Shaping an antibody against a Thermoplasmatales nucleotidyl transferase domain protein

How can an antibody cover a greasy patch that is ringed with charges? This site, on a polymerase nucleotidyl transferase domain-containing protein from unclassified Thermoplasmatales, places tryptophan, isoleucine and phenylalanine among acidic and basic side chains. Shielding nonpolar groups from water is generally favorable, but burying a charge is costly unless it finds a partner. All structures and binding effects described here are computed, not measured.

Target sequence: MELIVKRAIRRKWVFENLQDHLRNIKAVALKLDESAKVFIFGSVAKSGYLLSSDIDILIVTDIAPEVVISSLWKEGFSDPFEFHVRNKQFAELYRKEYGLTEV

Starting antibody Fv: VH: EVQLQQSGAEIVRSGASVKLSCAASGFDLTDYVIHWVKQRPEQGLEWIGWIRDRRSFTAYAPKFQGKATMTADTSSNTAYLQLSRLTSEDTAVYFCNGIMYEEGGILFDYWGQGTTLTVSS VL: DVLMTQTPLSLPVSLGDQASISCRSSQSLLSSNGNTYLEWYLQKPGQSPKLLIYKVSNRFSGVPDRFSGSGSGTDFTLKISRVEAEDLGVYYCFQDSYLPATFGGGTKLEIK

Predicted starting complex, target first:
């Protein structure tokens, strides 16, 4: 029960400050790869999300996913974000299946 | 109280496998990066890898690829380290370490008490 | 892999002395995101390691201000301004700028 409450408080803070978080996520990605592209997709990118929703982030880069994701974690970007790190070829699958909004 | 409780000492035969546990209490394991660290008798610390369960991401030191398998179970709030094809070189204390980051820094850093593994021939 | 070399291996001191421990990496720890993920840990006898310093020079919560970290690139230093009995044990530097993450070999701080 306490764990559920702590998660809800953090999620509310992230959602209330989402644009600042997105800007900072993009800044981390660009420092790793100046040509990286960052997108939001899924229910949060559209007006149909819940506070329990994950925030799906696509980062398009050739940098190894574990390097990108651990860099984001070490700078404090964790729940509710769900990071997807893909090269341009795989990123086109996301564009076909999801509506992407560039950050 | 927040803690990481590791499983008790193990004595296991050479060639077998073992699964060590690291149970979190007072916090949600999925909010933490869990590192595993090996320390052989009278030797230094050696990084095995990290796992973050929510997204099933792992990274392993090359020396432990194929030797170690890290998993986590959110329903029991427990991380696991499985070691296979045990040899005398695997005799060591194994630590789990949970790190929660904040913007630009480390908010929390917790260590389990360590599990002593002895591999008998 | 990034090799981390600590000196000295053993550092005998008297209580109240200043202590200085060196950590050198085989390559710059300045990661491509502009941060240097160099940490210092203390392992007291029979205990788990404990975090002292992260990102080269930031003291972790609860760490006394007699501990300070400095350095850049490949050369890093941990200083203890006045050694107390509770400071005795083995100090490790650790880098997480590049995979695999790696520890230094350790420096034992002990009473002469």
């Amino acid at each position: 029960m306490e764990l559920i409450v702590k998660r809800a408080i953090r999620r509310k803070w992230v959602f209330e400050n989402l644009q600042d978080h997105l800007r900072n996520i993009k800044a981390v990605a660009l420092k790793l790869d100046e040509s990286a592209k960052v997108f939001i997709f899924g229910s949060v990118a559209k007006s149909g999300y819940l506070l329990s929703s994950d925030i799906d982030i696509l980062i398009v880069t050739d940098i190894a996913p574990e390097v990108v994701i651990s860099s984001l974690w070490k700078e404090g970007f964790s729940d509710p974000f769900e990071f997807h790190v893909r090269n341009k070829q795989f990123a086109e699958l996301y564009r076909k299946e999801y509506g992407l909004t560039e950050v | 109280e927040v803690q990481l409780q590791q499983s008790g000492a193990e004595i296991v035969r050479s060639g077998a496998s073992v699964k060590l546990s690291c149970a979190a209490s007072g916090f949600d394991l999925t909010d933490y990066v869990i590192h595993w660290v090996k320390q052989r008798p009278e030797q230094g610390l050696e990084w095995i890898g990290w796992i973050r369960d929510r997204r099933s991401f792992t990274a392993y030191a090359p020396k432990f690829q194929g030797k170690a398998t890290m998993t986590a179970d959110t329903s029991s709030n427990t991380a696991y380290l499985q070691l296979s094809r045990l040899t005398s070189e695997d005799t060591a204390v194994y630590f789990c370490n949970g790190i929660m980051y904040e913007e630009g820094g480390i908010l929390f850093d917790y260590w389990g008490q360590g599990t002593t593994l002895t591999v008998s021939s | 892999d990034v090799l981390m070399t600590q000196t000295p291996l053993s550092l005998p001191v008297s209580l109240g002395d200043q202590a200085s421990i060196s950590c050198r990496s085989s390559q710059s720890l300045l990661s491509s995101n502009g941060n240097t993920y160099l940490e210092w840990y203390l392992q007291k006898p029979g205990q788990s390691p404990k975090l002292l310093i992260y990102k080269v020079s930031n003291r972790f919560s609860g760490v006394p201000d007699r501990f300070s970290g400095s350095g850049s690139g490949t050369d890093f230093t941990l200083k203890i301004s006045r050694v107390e009995a509770e400071d005795l044990g083995v100090y490790y530097c650790f880098q997480d700028s590049y995979l695999p993450a790696t520890f230094g070999g350790g420096t034992k701080l002990e009473i002469k």

H: and L: mark the antibody's heavy and light chains, and residues without a prefix belong to the target. Numbering runs sequentially along each chain and follows no antibody convention. Each variant is compared with the parent, the best design so far.

In the starting model, H:V33, H:W50, H:R52, H:F57 and H:Y101 gather around W73. The light chain meets the neighboring K74 and E75 with salt bridges and hydrogen bonds, while H:R54 pairs with D54.

With H:E103D, predicted affinity decreases. The original glutamate, in CDR-H3, only grazes N24, E75 and G76. Aspartate keeps the charge on a shorter arm, yet the variant has no reliable binding geometry. Such faint contacts do not explain the loss, and the parent stays.

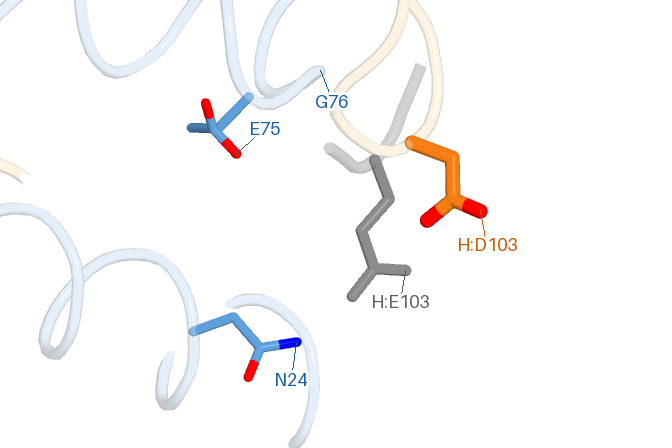
H:E103D near N24, E75 and G76, with the old side chain in gray, the new one in orange and target residues in blue. These views use one predicted model apiece and draw its polar contacts as dashes; some don't hold up in repeat predictions, and the text doesn't count them.

H:D31E + H:R54M is predicted to be very damaging and is dropped. In CDR-H1, glutamate preserves the negative charge that H:D31 holds near D79. In CDR-H2, methionine cannot replace the salt bridge from H:R54 to D54. The pair plausibly keeps a repulsion while removing an attraction, though the modelled complex is too uncertain to confirm this.

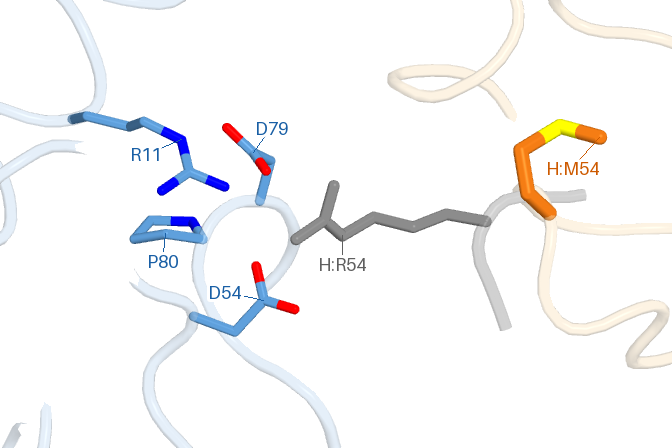
H:R54M overlaid on the parent's pose, with R11, D54, D79 and P80.

H:D31V + H:R52W is predicted to improve binding and becomes the parent. Valine rests against D79, where aspartate brought a like charge. H:W52 keeps the arginine's contact with W73 and also reaches I69, S78 and F83. Nearby, H:R55 gains a hydrogen bond to the F83 backbone and H:F57 trades W73 for P65, while L:K55 loses its salt bridge to E75. Both relief of repulsion and broader nonpolar burial could contribute, and their shares cannot be separated.

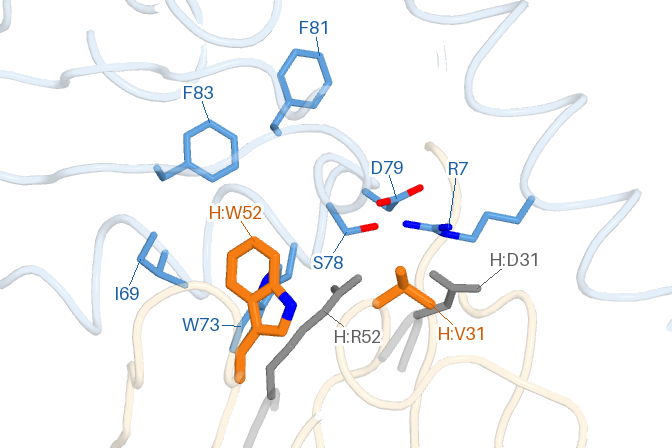
H:D31V + H:R52W among R7, I69, W73, S78, D79 and F83.

Predicted affinity is lower with H:V33N, so valine stays. Either side chain touches W73 from CDR-H1, but with asparagine, H:W52 loses S78, and H:R55 loses both its contact with H84 and its bond to the F83 backbone. A polar amide may fit poorly against the tryptophan ring and unsettle the adjacent loop.

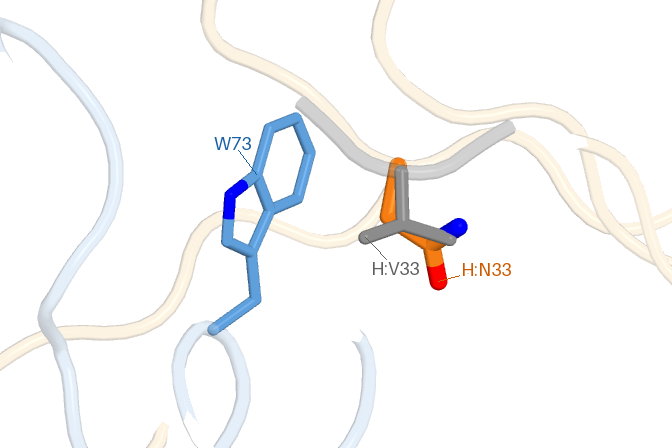
H:V33N beside W73.

H:V33N + H:L107Y is predicted to impair binding severely, and neither change is kept. The valine against W73 is again replaced, now along with a CDR-H3 leucine that has no stable target contact. The pair fares worse than H:V33N alone, but no dependable structure emerges to show why tyrosine adds a cost in this setting.

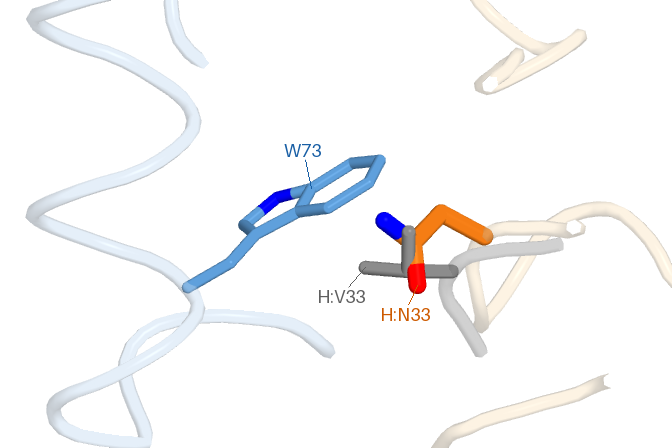
The H:V33N change of this pair, shown with W73.

L:D96Y sharply decreases predicted affinity and is discarded. The CDR-L3 aspartate lies against K74, holding it through a salt bridge and a backbone hydrogen bond. The variant cannot be placed with confidence, probably because a bulky, neutral ring deprives the lysine of its countercharge.

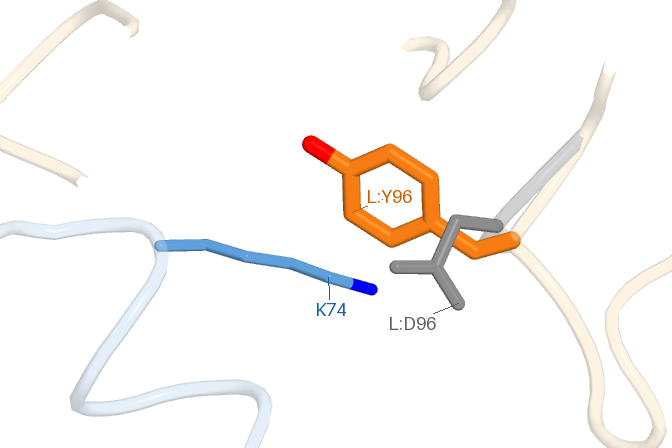
L:D96Y and K74, with the variant superimposed on the parent's pose.

H:V31W + H:F57I is predicted to be very harmful, leaving the parent in place. H:V31 had fitted against D79, and the H:F57 ring in CDR-H2 had covered P65, I69 and F83. Tryptophan may crowd the first site, or isoleucine may underfill the second. Without a trustworthy complex or separate variants, neither can be singled out.

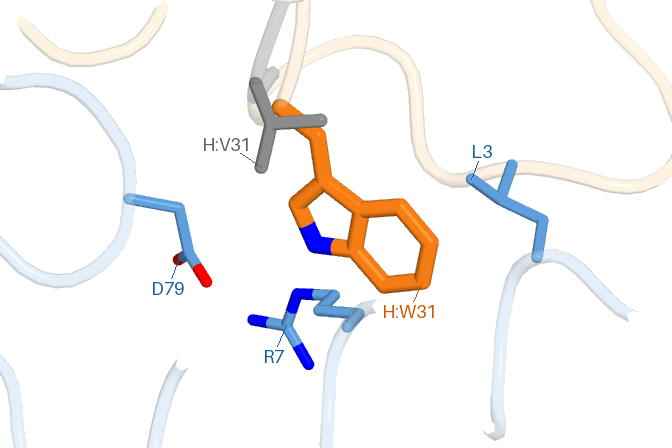
H:V31W near L3, R7 and D79.

For H:F27Y, predicted affinity is much lower, and phenylalanine is retained. This CDR-H1 residue only brushes L3, yet adding a hydroxyl leaves the binding mode unresolved. Target contacts offer little explanation, although the ring might help support its own loop.

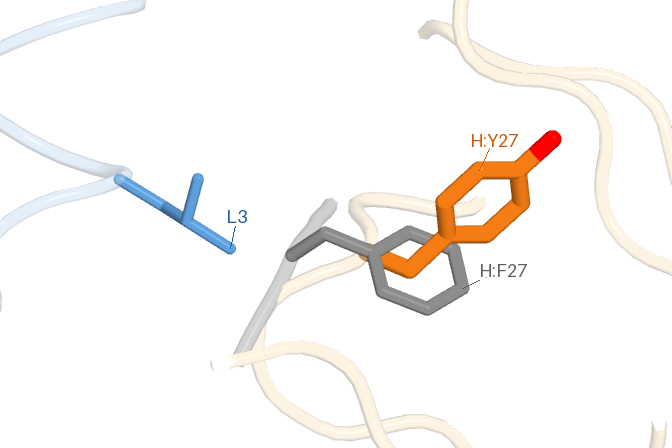
H:F27Y laid over the parent's pose, next to L3.

H:R55E + H:A59G is predicted to be strongly damaging and is set aside. In the parent, H:R55 lies along E82 and H84 and bonds to the F83 backbone, while H:A59 touches E66. Glutamate would remove a like-charge encounter with R86 but could create one with E82, and glycine gives up a methyl group and may loosen CDR-H2. Either could explain why no convincing arrangement is found.

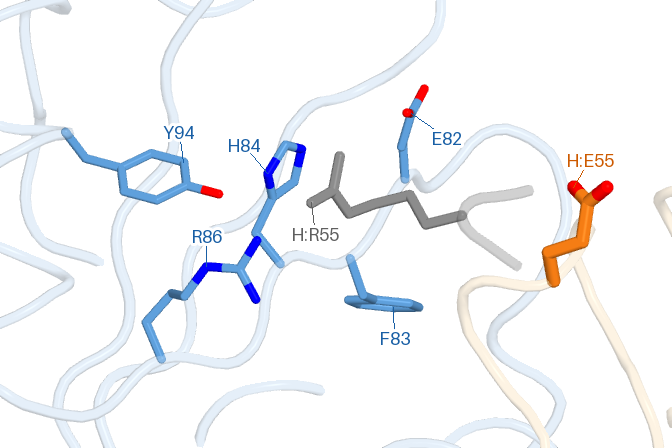
H:R55E on the parent's pose, with E82, F83, H84, R86 and Y94.

With L:N33V, predicted affinity increases, and this variant becomes the parent. Asparagine in CDR-L1 scarcely reaches K31 and E75, whereas valine settles against K31 and L32. Elsewhere, H:V31 picks up R7. Lysine has a long hydrocarbon stem beneath its charge, so K31 and the adjacent leucine likely offer a small nonpolar surface that suits valine.

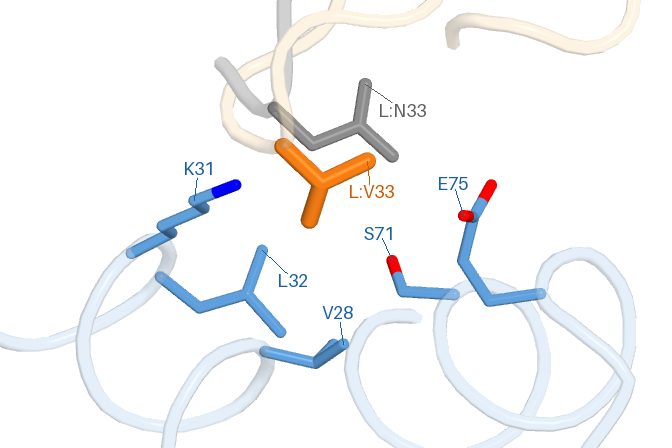
L:N33V among V28, K31, L32, S71 and E75.

H:V33F + L:N35I greatly lowers predicted affinity and is not carried forward. Phenylalanine reaches I69 and S70 as well as the valine's partner W73, but H:W50 loses its own contact with W73. In CDR-L1, isoleucine merely touches E75, to which asparagine donated a hydrogen bond. The L:K55 salt bridge to E75 returns, apparently without compensating. Crowding at the center, the lost hydrogen bond or both may outweigh the added contacts.

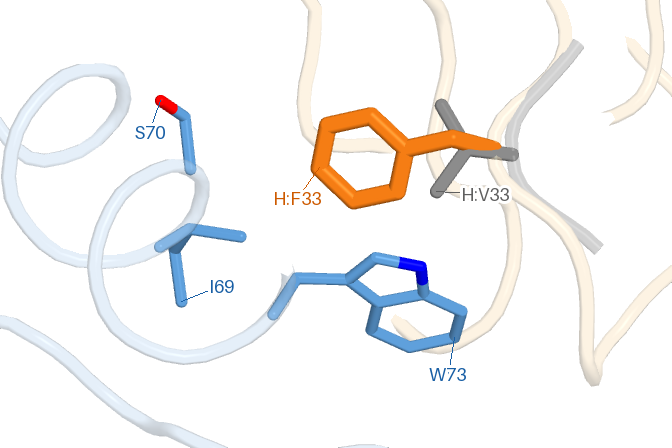
H:V33F with I69, S70 and W73.

H:H35N + L:V33S is predicted to be highly harmful, so the parent stands. Serine offers less nonpolar surface than valine to K31 and L32. H:H35 makes no persistent target contact, so any effect there is presumably indirect. These readings are tentative, since the variant's position on the target is uncertain.

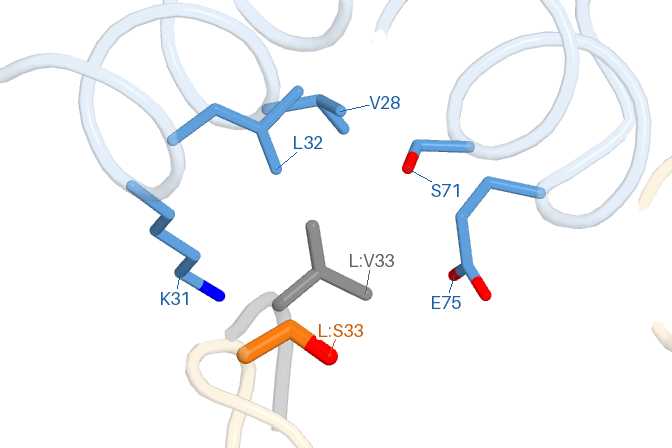
L:V33S overlaid on the parent's pose, near V28, K31, L32, S71 and E75.

H:Y101W + H:L107Y is predicted to be highly advantageous and becomes the parent. In CDR-H3, tryptophan meets W73 and K74 just as tyrosine did, but with a larger ring. H:Y107 leans on K6, whereas leucine had no lasting partner. H:W50 also gains I69, and H:R54 gains contact with D79 and a hydrogen bond to the P80 backbone, while H:F27 leaves L3. Broader aromatic surfaces may seat the whole interface more snugly. H:L107Y also appeared in an unfavorable pair, so its value may depend on its neighbors, or H:Y101W may supply the gain.

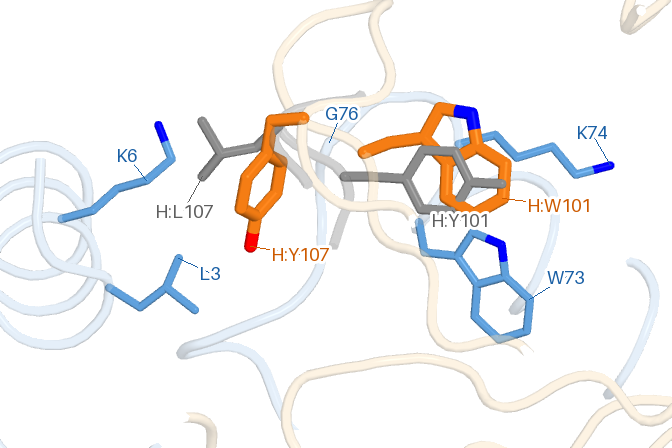
H:Y101W + H:L107Y with L3, K6, W73, K74 and G76.

H:R55N is predicted to impair binding greatly, and arginine stays. In this parent it stretches along E82 and H84, forming a salt bridge with the former and hydrogen bonds to the latter and to the F83 backbone. The shorter, neutral asparagine holds no consistent contact, and the antibody sits differently on the target. Arginine's reach and charge therefore seem to anchor this edge, despite the nearby R86.

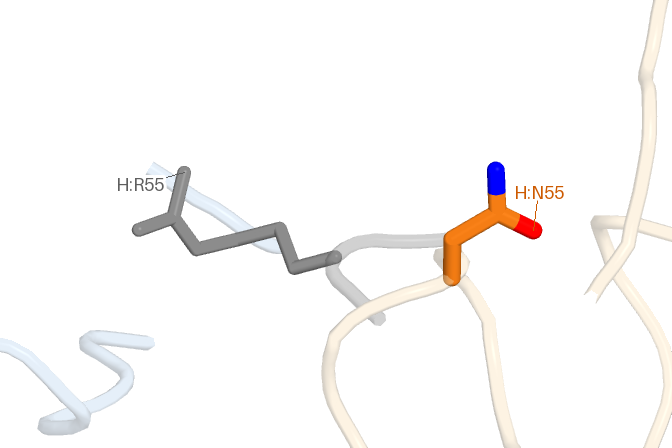
H:R55N with the parent laid onto the new pose, where no target residue is close enough to draw.

L:V33N makes predicted affinity far lower and is rejected. Restoring the original asparagine removes the valine that lies against K31 and L32, and no reliable complex results. This agrees with the earlier gain from the opposite change and supports a preference for nonpolar contact here.

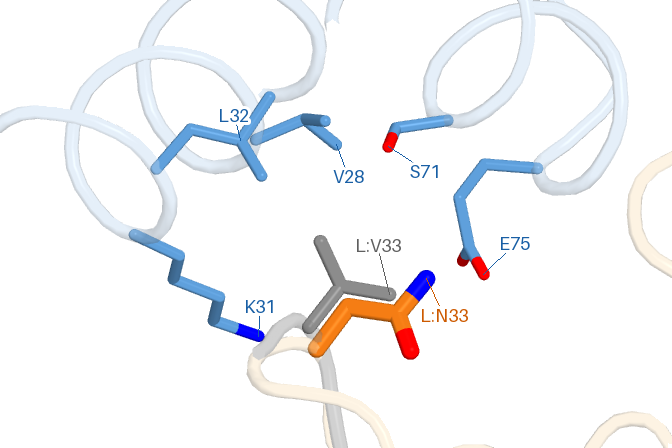
L:V33N superimposed on the parent's pose, with V28, K31, L32, S71 and E75.

The best design overall carries H:D31V + H:R52W + H:Y101W + H:L107Y + L:N33V. Its predicted affinity is much higher than that of the starting antibody, and its interface is modelled with confidence.

Final sequence: VH: EVQLQQSGAEIVRSGASVKLSCAASGFDLTVYVIHWVKQRPEQGLEWIGWIWDRRSFTAYAPKFQGKATMTADTSSNTAYLQLSRLTSEDTAVYFCNGIMWEEGGIYFDYWGQGTTLTVSS VL: DVLMTQTPLSLPVSLGDQASISCRSSQSLLSSVGNTYLEWYLQKPGQSPKLLIYKVSNRFSGVPDRFSGSGSGTDFTLKISRVEAEDLGVYYCFQDSYLPATFGGGTKLEIK

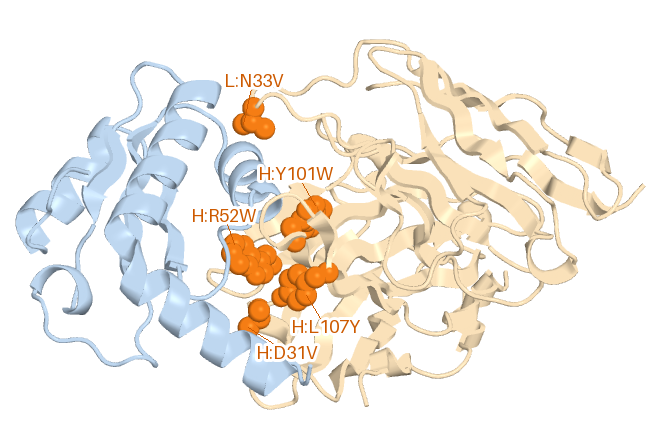
The whole final complex, with the target in pale blue, the antibody in pale orange and side chains that differ from the start as orange spheres.

Against this target, the predictions favor an aromatic cluster over the I69 and W73 patch, built from H:W50, H:W52, H:F57 and H:W101. Within it, compact H:V33 is preferred to asparagine, and phenylalanine fares poorly in the pair tested. At the margins, they favor small nonpolar side chains, with L:V33 against K31 and L32 and H:V31 against R7 and D79, along with the H:Y107 ring on K6. Of the retained changes, only L:N33V is supported in isolation.

Around that core, the predictions favor preserving polar partnerships: H:R54 with D54 and D79, H:R55 with E82 through H84, L:D96 with K74, and L:N35 and L:Y37 with E75. In the final model, acidic H:D28, H:E102 and H:E103 also pair with R7, K6 and R10, respectively. The changes to avoid are those that neutralize or reverse the charged anchors, put polar groups on the small nonpolar contacts, or crowd the center. Even conservative changes at lightly engaged positions, such as H:F27Y, can carry a large predicted cost.